The target is the KH-like domain of the GTPase Der from Pseudomonas fluorescens: TRWPTSRLTQILEDAVGEHAPPMVNNRRIKLRYAHLGGANPPLIVIHGNQVEKVPKSYVRYLENTYRRVLKLVGTPIRIEFKGGE

The starting binder is an antibody Fv: VH: QVQLVESGGGVVRPGRSLRLSCAASGFTMSDFYMNWVRQAPGKGLEWVAYIYGDGSMKYYRDSVKGRFTISRDDSKNTLYLQMNSLRTEDTAVYYCARDIDLQLVGEDEDLNGAVWGLGTTVTVSS VL: DIVMTQSPLSLSVTPGEPASISCRSSQSLLNPDGEIWLDWYLQKPGHSPQLLIYLGSNRDSGVPDRFSGSGSGTEYTLKISRVEAEDVGVYYCMQSELNPDTFGQGTKLEIK

Folding the sequences together gives this model.
Amino acid sequence: TRWPTSRLTQILEDAVGEHAPPMVNNRRIKLRYAHLGGANPPLIVIHGNQVEKVPKSYVRYLENTYRRVLKLVGTPIRIEFKGGE
Amino acid sequence: QVQLVESGGGVVRPGRSLRLSCAASGFTMSDFYMNWVRQAPGKGLEWVAYIYGDGSMKYYRDSVKGRFTISRDDSKNTLYLQMNSLRTEDTAVYYCARDIDLQLVGEDEDLNGAVWGLGTTVTVSS
Amino acid sequence: DIVMTQSPLSLSVTPGEPASISCRSSQSLLNPDGEIWLDWYLQKPGHSPQLLIYLGSNRDSGVPDRFSGSGSGTEYTLKISRVEAEDVGVYYCMQSELNPDTFGQGTKLEIK
């Protein structure tokens, strides 16, 4: 199944709005948008700044959120981050 | 069967370099967080670094940042730790460790569980 | 860095008796999903560490049910309901809530 960038980004924005990523060294981690990057399993690529600092626990939160909203019962997803411009 | 085997440890003088390797079998490394964890003689465990995904997701403890580089060669399914500018406080047994896959461990605990190697010893002394 | 503090640092137990090891974190280990990012490891003499408990209370494969993990906020406990000779070693708590991962100092368990 394929999901458009706009839908994946909206899910990300809602997740961040509910629980923001932790601050690291008084700097904000900014997660800007998400798109599909692969299948089997689905790979969601999230672009932002300081993304290398996202802890494993927050990645797990995002994984759980995407699986729940996209109704992927029993299906793993993978999340990767791309930083900078 | 899932297995991790470290190599490349040895005795070196301060300021020198070593490259540790960790050969994986039974699984694809890029699907897991892969870590180096060290233990100085008679001391506790200390996390060093991890790598995940396409290799761009890396993190290091502050005391090794800039001196150590974690990397992976997916064609050889091998994890590396390049250790430059070694100091006496880097003396330790270095373990290669695979994190548990929390999404899949319930389906096959042997395939998706945590795995540790036996360690390789690095001694930095004059 | 989140500091993990274990107590006691050494414990001597009669076989068949219970044991309890405490771990305190310098800040909460609860992630937004309500999961507690606290693991327990055992390092038997001469061996590499092995995972016992993950996410606060889940036993790893093959870990006997006499081991249990509990706690919340900043206070966590590993309990062994009946200590056996094979339980000898050093126990570590470890947090992965925030980078970098950090371990407690270890608790050495010995048999009387």

The site centres on a target helix carrying Lys56, Ser57, Arg60, Tyr61, Glu63, Asn64 and Arg67, and extends past Pro76 to a strand running from Arg78 to Phe81. VH reaches both helix and strand, while VL meets the helix and a loop bearing His19 and Pro22.

Binder residues are always marked VH or VL, and unmarked residues are the target's. Numbering is sequential along each chain. All structures and binding outcomes here are computational predictions, and none comes from an assay.

## Design 1: CDR-L3

Does binding survive VL D101W intact? No, it is predicted to weaken greatly from the start. VL Asp101 forms a salt bridge with Lys56, and with tryptophan there the binder cannot be placed reliably. Replacing the lysine's charged partner with a bulky neutral ring is the likely cause.

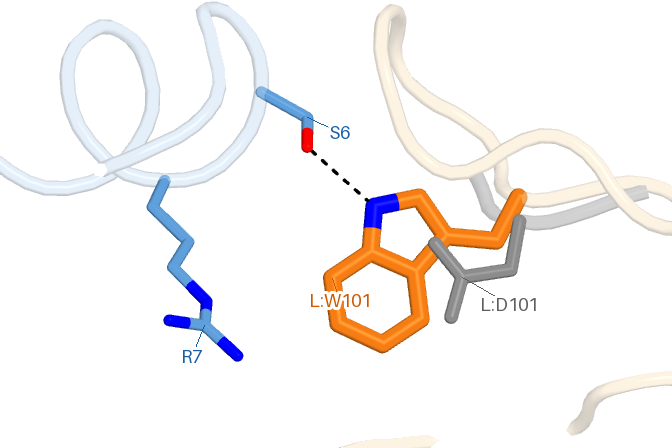
VL D101W is shown with the old binder laid onto the new pose, the old side chain gray, the new one orange, and target Ser6 and Arg7 blue. Each close-up shows one of several predicted models, with close polar atoms joined by dashes; the discussion ignores those that don't recur across predictions.

## Design 2: CDR-H2

True or false: with VH M57W, the binder no longer binds as well as the starting design? Probably true, by prediction. VH Met57 rests against Phe81. Tryptophan also reaches Val59 and Glu80 and hydrogen-bonds to the Phe81 backbone, but VH Asp54 loses its backbone bond to Glu80. The ring may gain its contacts at a neighbour's expense.

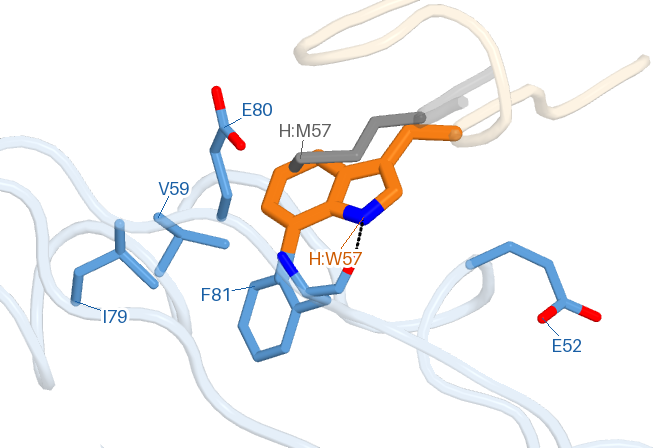
VH M57W appears with target Val59, Glu80 and Phe81.

## Design 3: CDR-H2 and CDR-L3

Would you expect VH M57I with VL E97Q to loosen the binder's hold? No, the modelled hold tightens, and this becomes the running best. Isoleucine keeps the hydrophobic contact with Phe81, while glutamine retains the backbone hydrogen bond to Ser57 but loses the side-chain one. VH Ser56 and VL Asn99 gain bonds to the target's backbone. Neither swap can be credited alone.

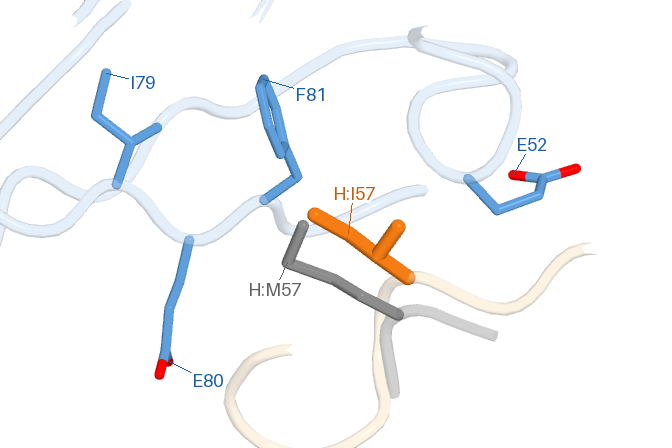
VH M57I appears with target Glu52 and Phe81.

## Design 4: CDR-L1 and CDR-L3

Does the variant with VL E35D and VL Q97M gain or lose affinity? Neither; predicted affinity is about the same, so the swaps are not kept. Aspartate preserves the salt bridge to Arg60 but no longer lies against it. Methionine keeps the backbone bond to Ser57, which needs no particular side chain.

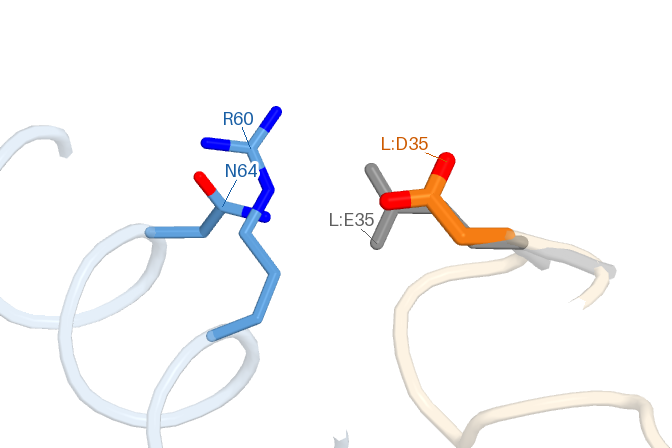
VL E35D appears with target Arg60 and Asn64.

## Design 5: CDR-H3

Could you say whether VH Q103I with VH L104E improves affinity? No, computed affinity drops sharply. VH Gln103 hydrogen-bonds to Glu63 and the Ile77 backbone, which isoleucine's side chain cannot do. Glutamate keeps leucine's contact with Pro76 and adds a salt bridge to Arg78. The lost bonds may outweigh that bridge, though either swap could be responsible.

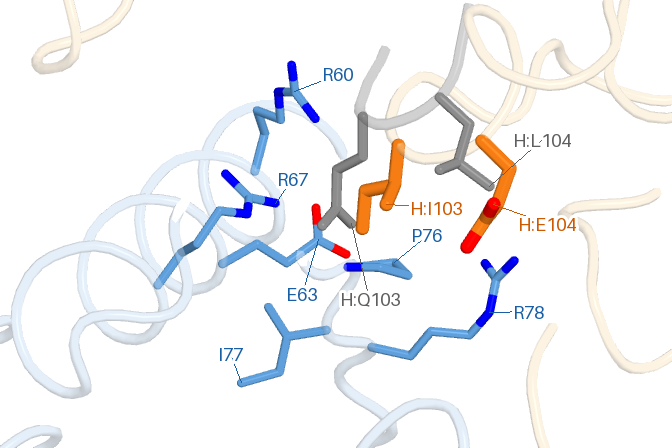
VH Q103I and VH L104E appear with target Glu63, Pro76, Ile77 and Arg78.

## Design 6: CDR-L1 and CDR-L3

Does binding come through VL N31L and VL N99Q intact? No, it is predicted to be far weaker. VL Asn31 bonds to the backbone of Ser57, and VL Asn99 to that of Lys53. Both bonds disappear: leucine only grazes Ser57, and glutamine just keeps the contact with Pro55. Short amides seem well suited to these backbone groups.

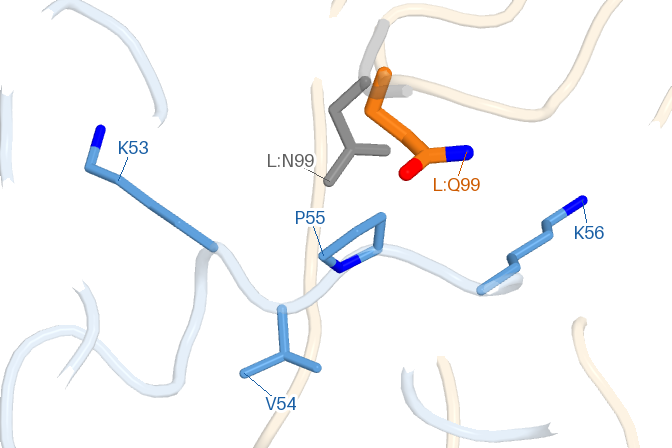
VL N99Q appears with target Lys53 and Pro55.

## Design 7: CDR-H2 and CDR-H3

True or false: with VH Y59Q and VH D101E, binding falls below the running best? True, predicted binding is weaker. Glutamine trades tyrosine's packing against Lys53 for a bond to the Glu52 backbone. VH Asp101 pairs with Arg78, whereas glutamate finds no lasting partner, suggesting that reach matters as well as charge.

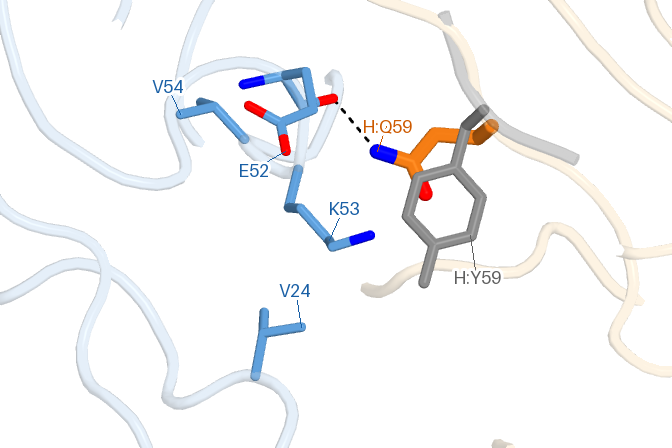
VH Y59Q appears with target Glu52 and Lys53.

## Design 8: CDR-H1 and CDR-H3

Would you expect VH Y33D with VH Q103Y to loosen the hold? Yes, the modelled hold loosens greatly. VH Tyr33 lies against Lys56, and VH Gln103 bonds to Glu63 and Ile77. After the swaps, no dependable arrangement of the complex emerges, so contacts cannot show which does more harm.

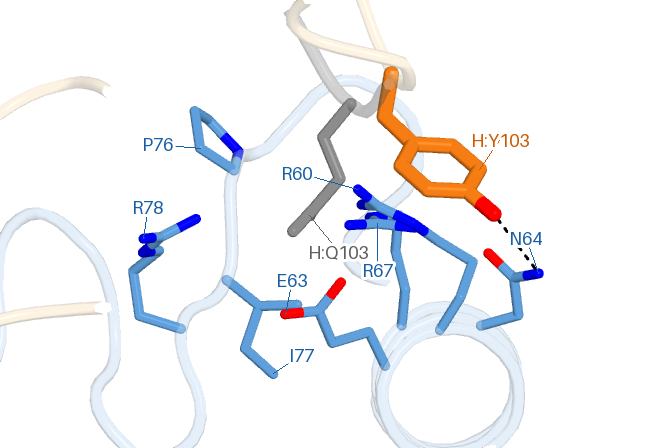
VH Q103Y appears with target Glu63, Pro76 and Ile77.

## Design 9: CDR-H2

Does the VH D54E variant gain or lose affinity? It gains slightly in the prediction and becomes the running best. VH Asp54 pairs with Lys82 but sits near the similarly charged Glu80. Glutamate gives up both contacts and bonds to Glu80 through its own backbone, while VH Tyr52 gains a bond to the Ile79 backbone. Reduced repulsion may narrowly outweigh the lost salt bridge.

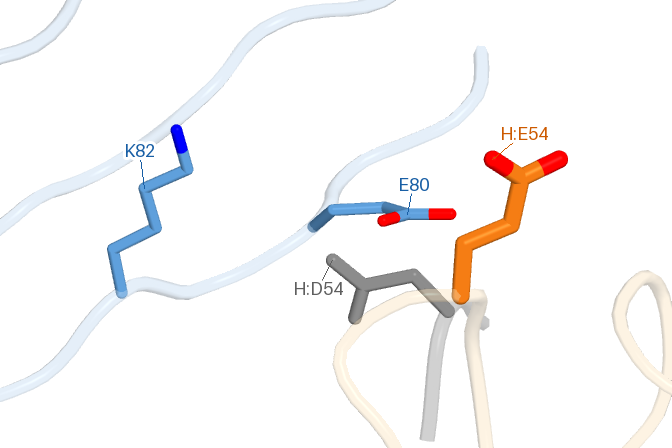
VH D54E appears with target Glu80 and Lys82.

## Design 10: CDR-H2 and CDR-L3

Can you tell whether VH E54T with VL Q97L improves affinity? Yes, predicted affinity improves, and both swaps join the running best. Threonine keeps the backbone bond to Glu80 and adds one from its hydroxyl. Leucine holds Ser57 through the backbone alone, where glutamine in the previous design also uses its side chain. A neutral donor plausibly suits Glu80 better than another acid, but neither swap is tested separately.

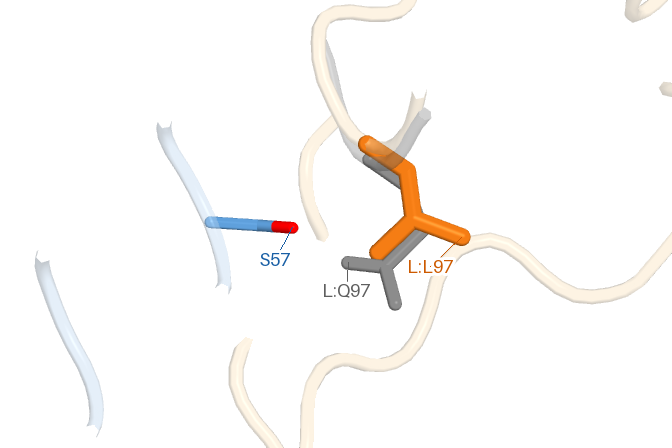
VL Q97L appears with target Ser57.

## Design 11: CDR-L1

Does binding survive VL D33N intact? Yes, it is predicted to be about the same, and the running best stands. Asparagine still nestles against Tyr61 and Asn64 but loses aspartate's hydrogen bond to Asn64. That bond and the charge both appear dispensable.

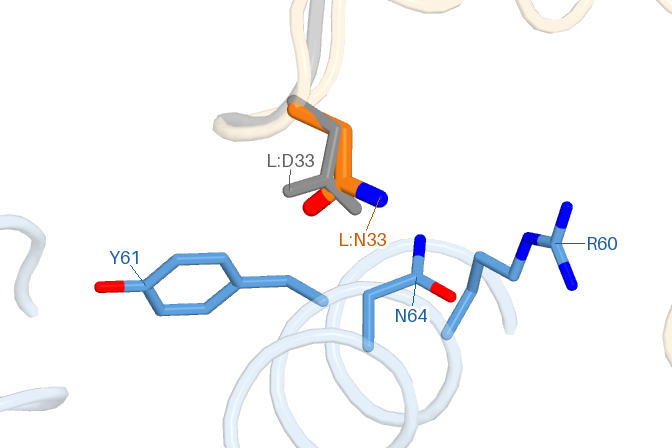
VL D33N appears with target Tyr61 and Asn64.

## Design 12: CDR-H1

True or false: with VH D31S, the binder no longer matches the running best? False; it is predicted to bind about as well, though the swap is not kept. Both aspartate and serine merely brush Arg78, so there is probably little to lose.

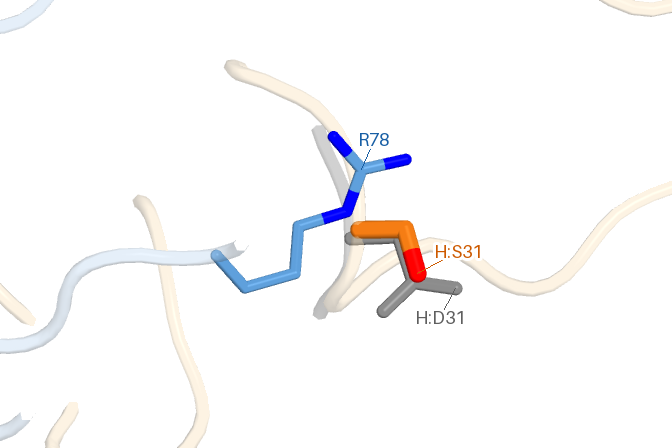
VH D31S appears with target Arg78.

## Design 13: CDR-L3

Would you expect VL L98W to loosen the hold? Yes, the computed hold loosens. Tryptophan covers Pro22 and Pro55 as leucine does, so the local contacts do not explain it. Farther away, VH Tyr52 loses its bond to Ile79 and VH Gln103 leaves Arg67, perhaps because the larger ring shifts the binder.

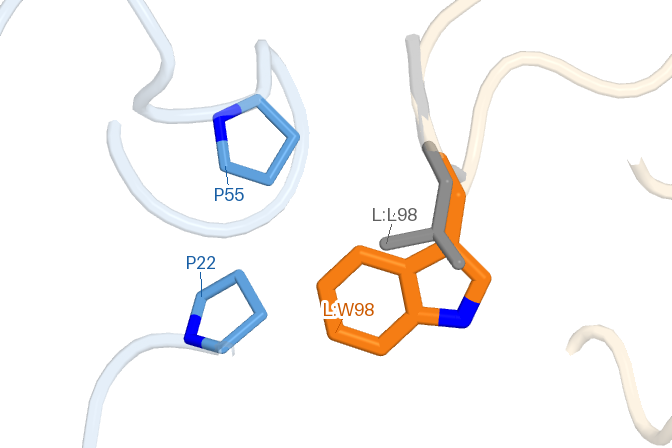
VL L98W appears with target Pro22 and Pro55.

## Design 14: CDR-L1

Does the binder gain or lose affinity with VL E35D alone? It is predicted to lose affinity. The shorter acid again keeps the salt bridge to Arg60 and gives up the packing, which may be the cost. The same swap shows no net penalty in design 4, where the accompanying swap or the different background may offset it.

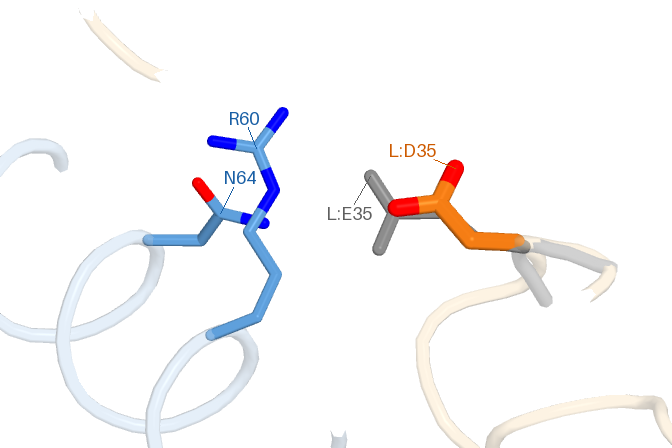
VL E35D appears with target Arg60 and Asn64.

## Design 15: CDR-H3 and CDR-L3

Could you say whether VH Q103N with VL S96L improves affinity? No, modelled affinity drops. Asparagine keeps glutamine's hydrogen-bond partners and adds Arg60, but no longer presses against Glu63 and Arg67. Leucine, like serine, scarcely reaches Lys56 and Ser57, and VL Glu35 loses its packing against Arg60. A looser fit may be responsible, arising from either swap.

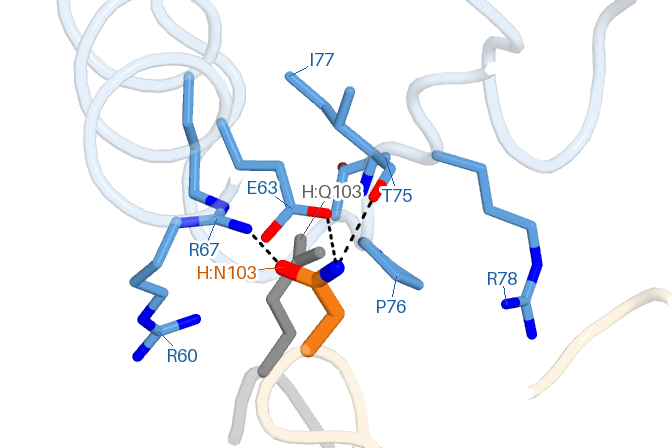
VH Q103N appears with target Arg60, Glu63 and Arg67.

## Design 16: CDR-H3

Does binding withstand VH L102W? No, it weakens in the prediction. Tryptophan lies against Arg60 as leucine does and adds a backbone bond to it, but neighbouring VH Gln103 loses its grip on Arg67. The extra bulk may disturb how the loop sits.

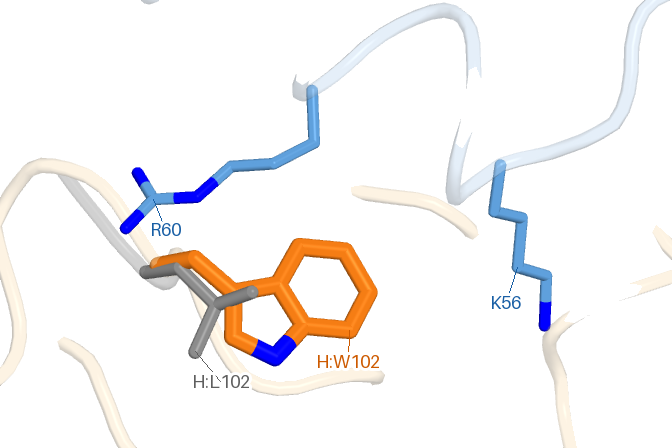
VH L102W appears with target Lys56 and Arg60.

## Design 17: CDR-H1 and CDR-L3

True or false: with VH D31S and VL L97N, the binder falls short of the running best? False; predicted binding is about equal, and the running best stays. Serine, like aspartate, remains at the fringe of Arg78. Asparagine adds a side-chain bond to Ser57 alongside the backbone one, apparently without net benefit.

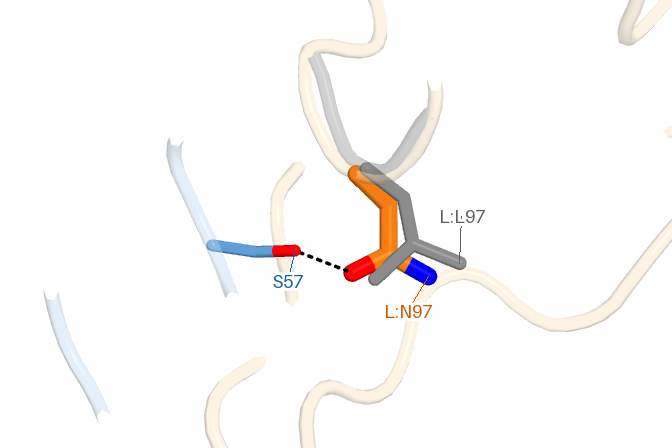
VL L97N appears with target Ser57.

## Design 18: CDR-H3 and CDR-L1

Would you expect VH Q103Y with VL W37N to loosen the hold? Yes, the predicted hold is far looser. Tyrosine bonds to Asn64 and Arg67 but loses glutamine's contacts with Glu63, Pro76 and Ile77. VL Trp37 spans Lys56, Ser57 and Arg60, whereas asparagine offers only a hydrogen bond to Arg60. Both losses plausibly contribute.

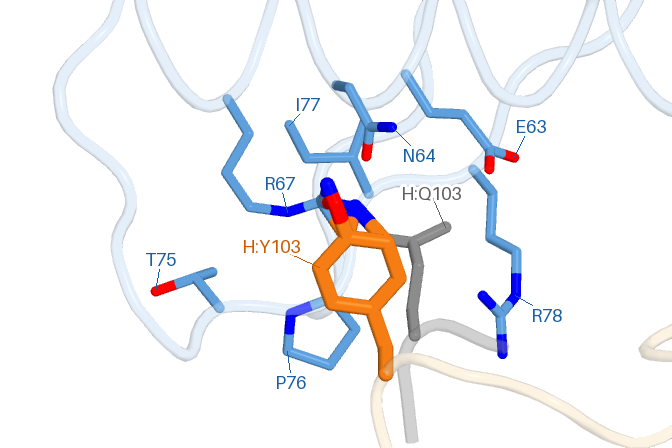
VH Q103Y appears with target Glu63, Asn64 and Arg67.

## Design 19: CDR-L1

Does the variant with VL P32I and VL E35Y gain or lose affinity? It is computed to lose a great deal. Isoleucine keeps proline's contacts with His19, Tyr58 and Tyr61. Tyrosine loses glutamate's salt bridge and packing, only skimming Arg60 and Asn64. That is a likely cause, although removing proline could also alter the loop.

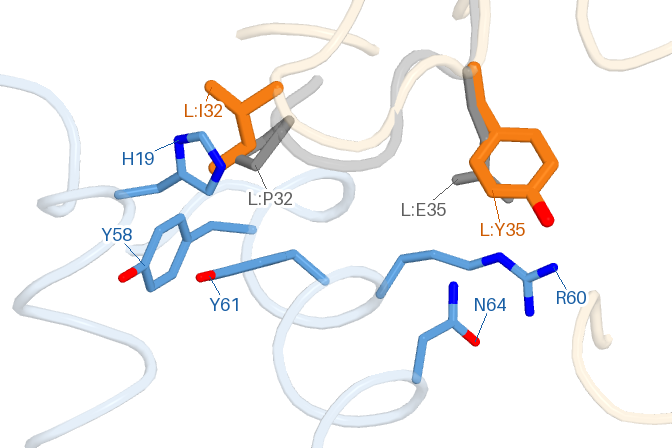
VL P32I and VL E35Y appear with target His19, Arg60 and Tyr61.

## What the target wants

The overall best is design 10, which carries VH D54T, VH M57I and VL E97L and is predicted to bind far better than the start: VH: QVQLVESGGGVVRPGRSLRLSCAASGFTMSDFYMNWVRQAPGKGLEWVAYIYGTGSIKYYRDSVKGRFTISRDDSKNTLYLQMNSLRTEDTAVYYCARDIDLQLVGEDEDLNGAVWGLGTTVTVSS VL: DIVMTQSPLSLSVTPGEPASISCRSSQSLLNPDGEIWLDWYLQKPGHSPQLLIYLGSNRDSGVPDRFSGSGSGTEYTLKISRVEAEDVGVYYCMQSLLNPDTFGQGTKLEIK

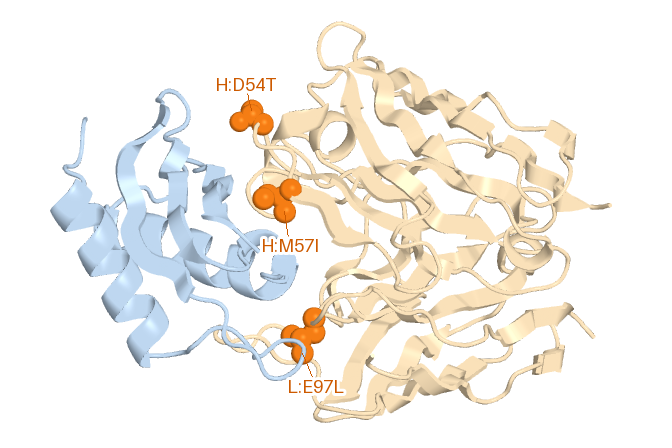
The final complex has the target pale blue, the binder pale orange, and side chains that differ from the start as orange spheres.

The predictions favor acids facing the target's basic residues: VL Asp101 and the unvaried VH Asp99 at Lys56, VL Glu35 at Arg60, and VH Asp101 at Arg78. Length seems to matter too, so aspartate and glutamate are not safely interchangeable. Beside the acidic Glu80, the best design instead places a neutral hydrogen-bond donor, VH Thr54.

They also favor keeping VH Gln103, which links Glu63, Arg67 and the Ile77 backbone, along with the short amides VL Asn31 and VL Asn99 and the rings of VH Tyr33, VH Tyr59 and VL Trp37. The evidence for all of these comes from paired swaps.

Medium-sized hydrophobic side chains suit the packing sites, with VH Ile57 on Phe81, VH Leu102 along Arg60, and VL Leu98 on Pro22 and Pro55. VH position 31 and VL positions 33 and 97 appear tolerant of the swaps tried. The predictions argue against enlarging those packing residues to tryptophan, removing the charged partners of Lys56 and Arg60, or giving up close packing for an extra hydrogen bond.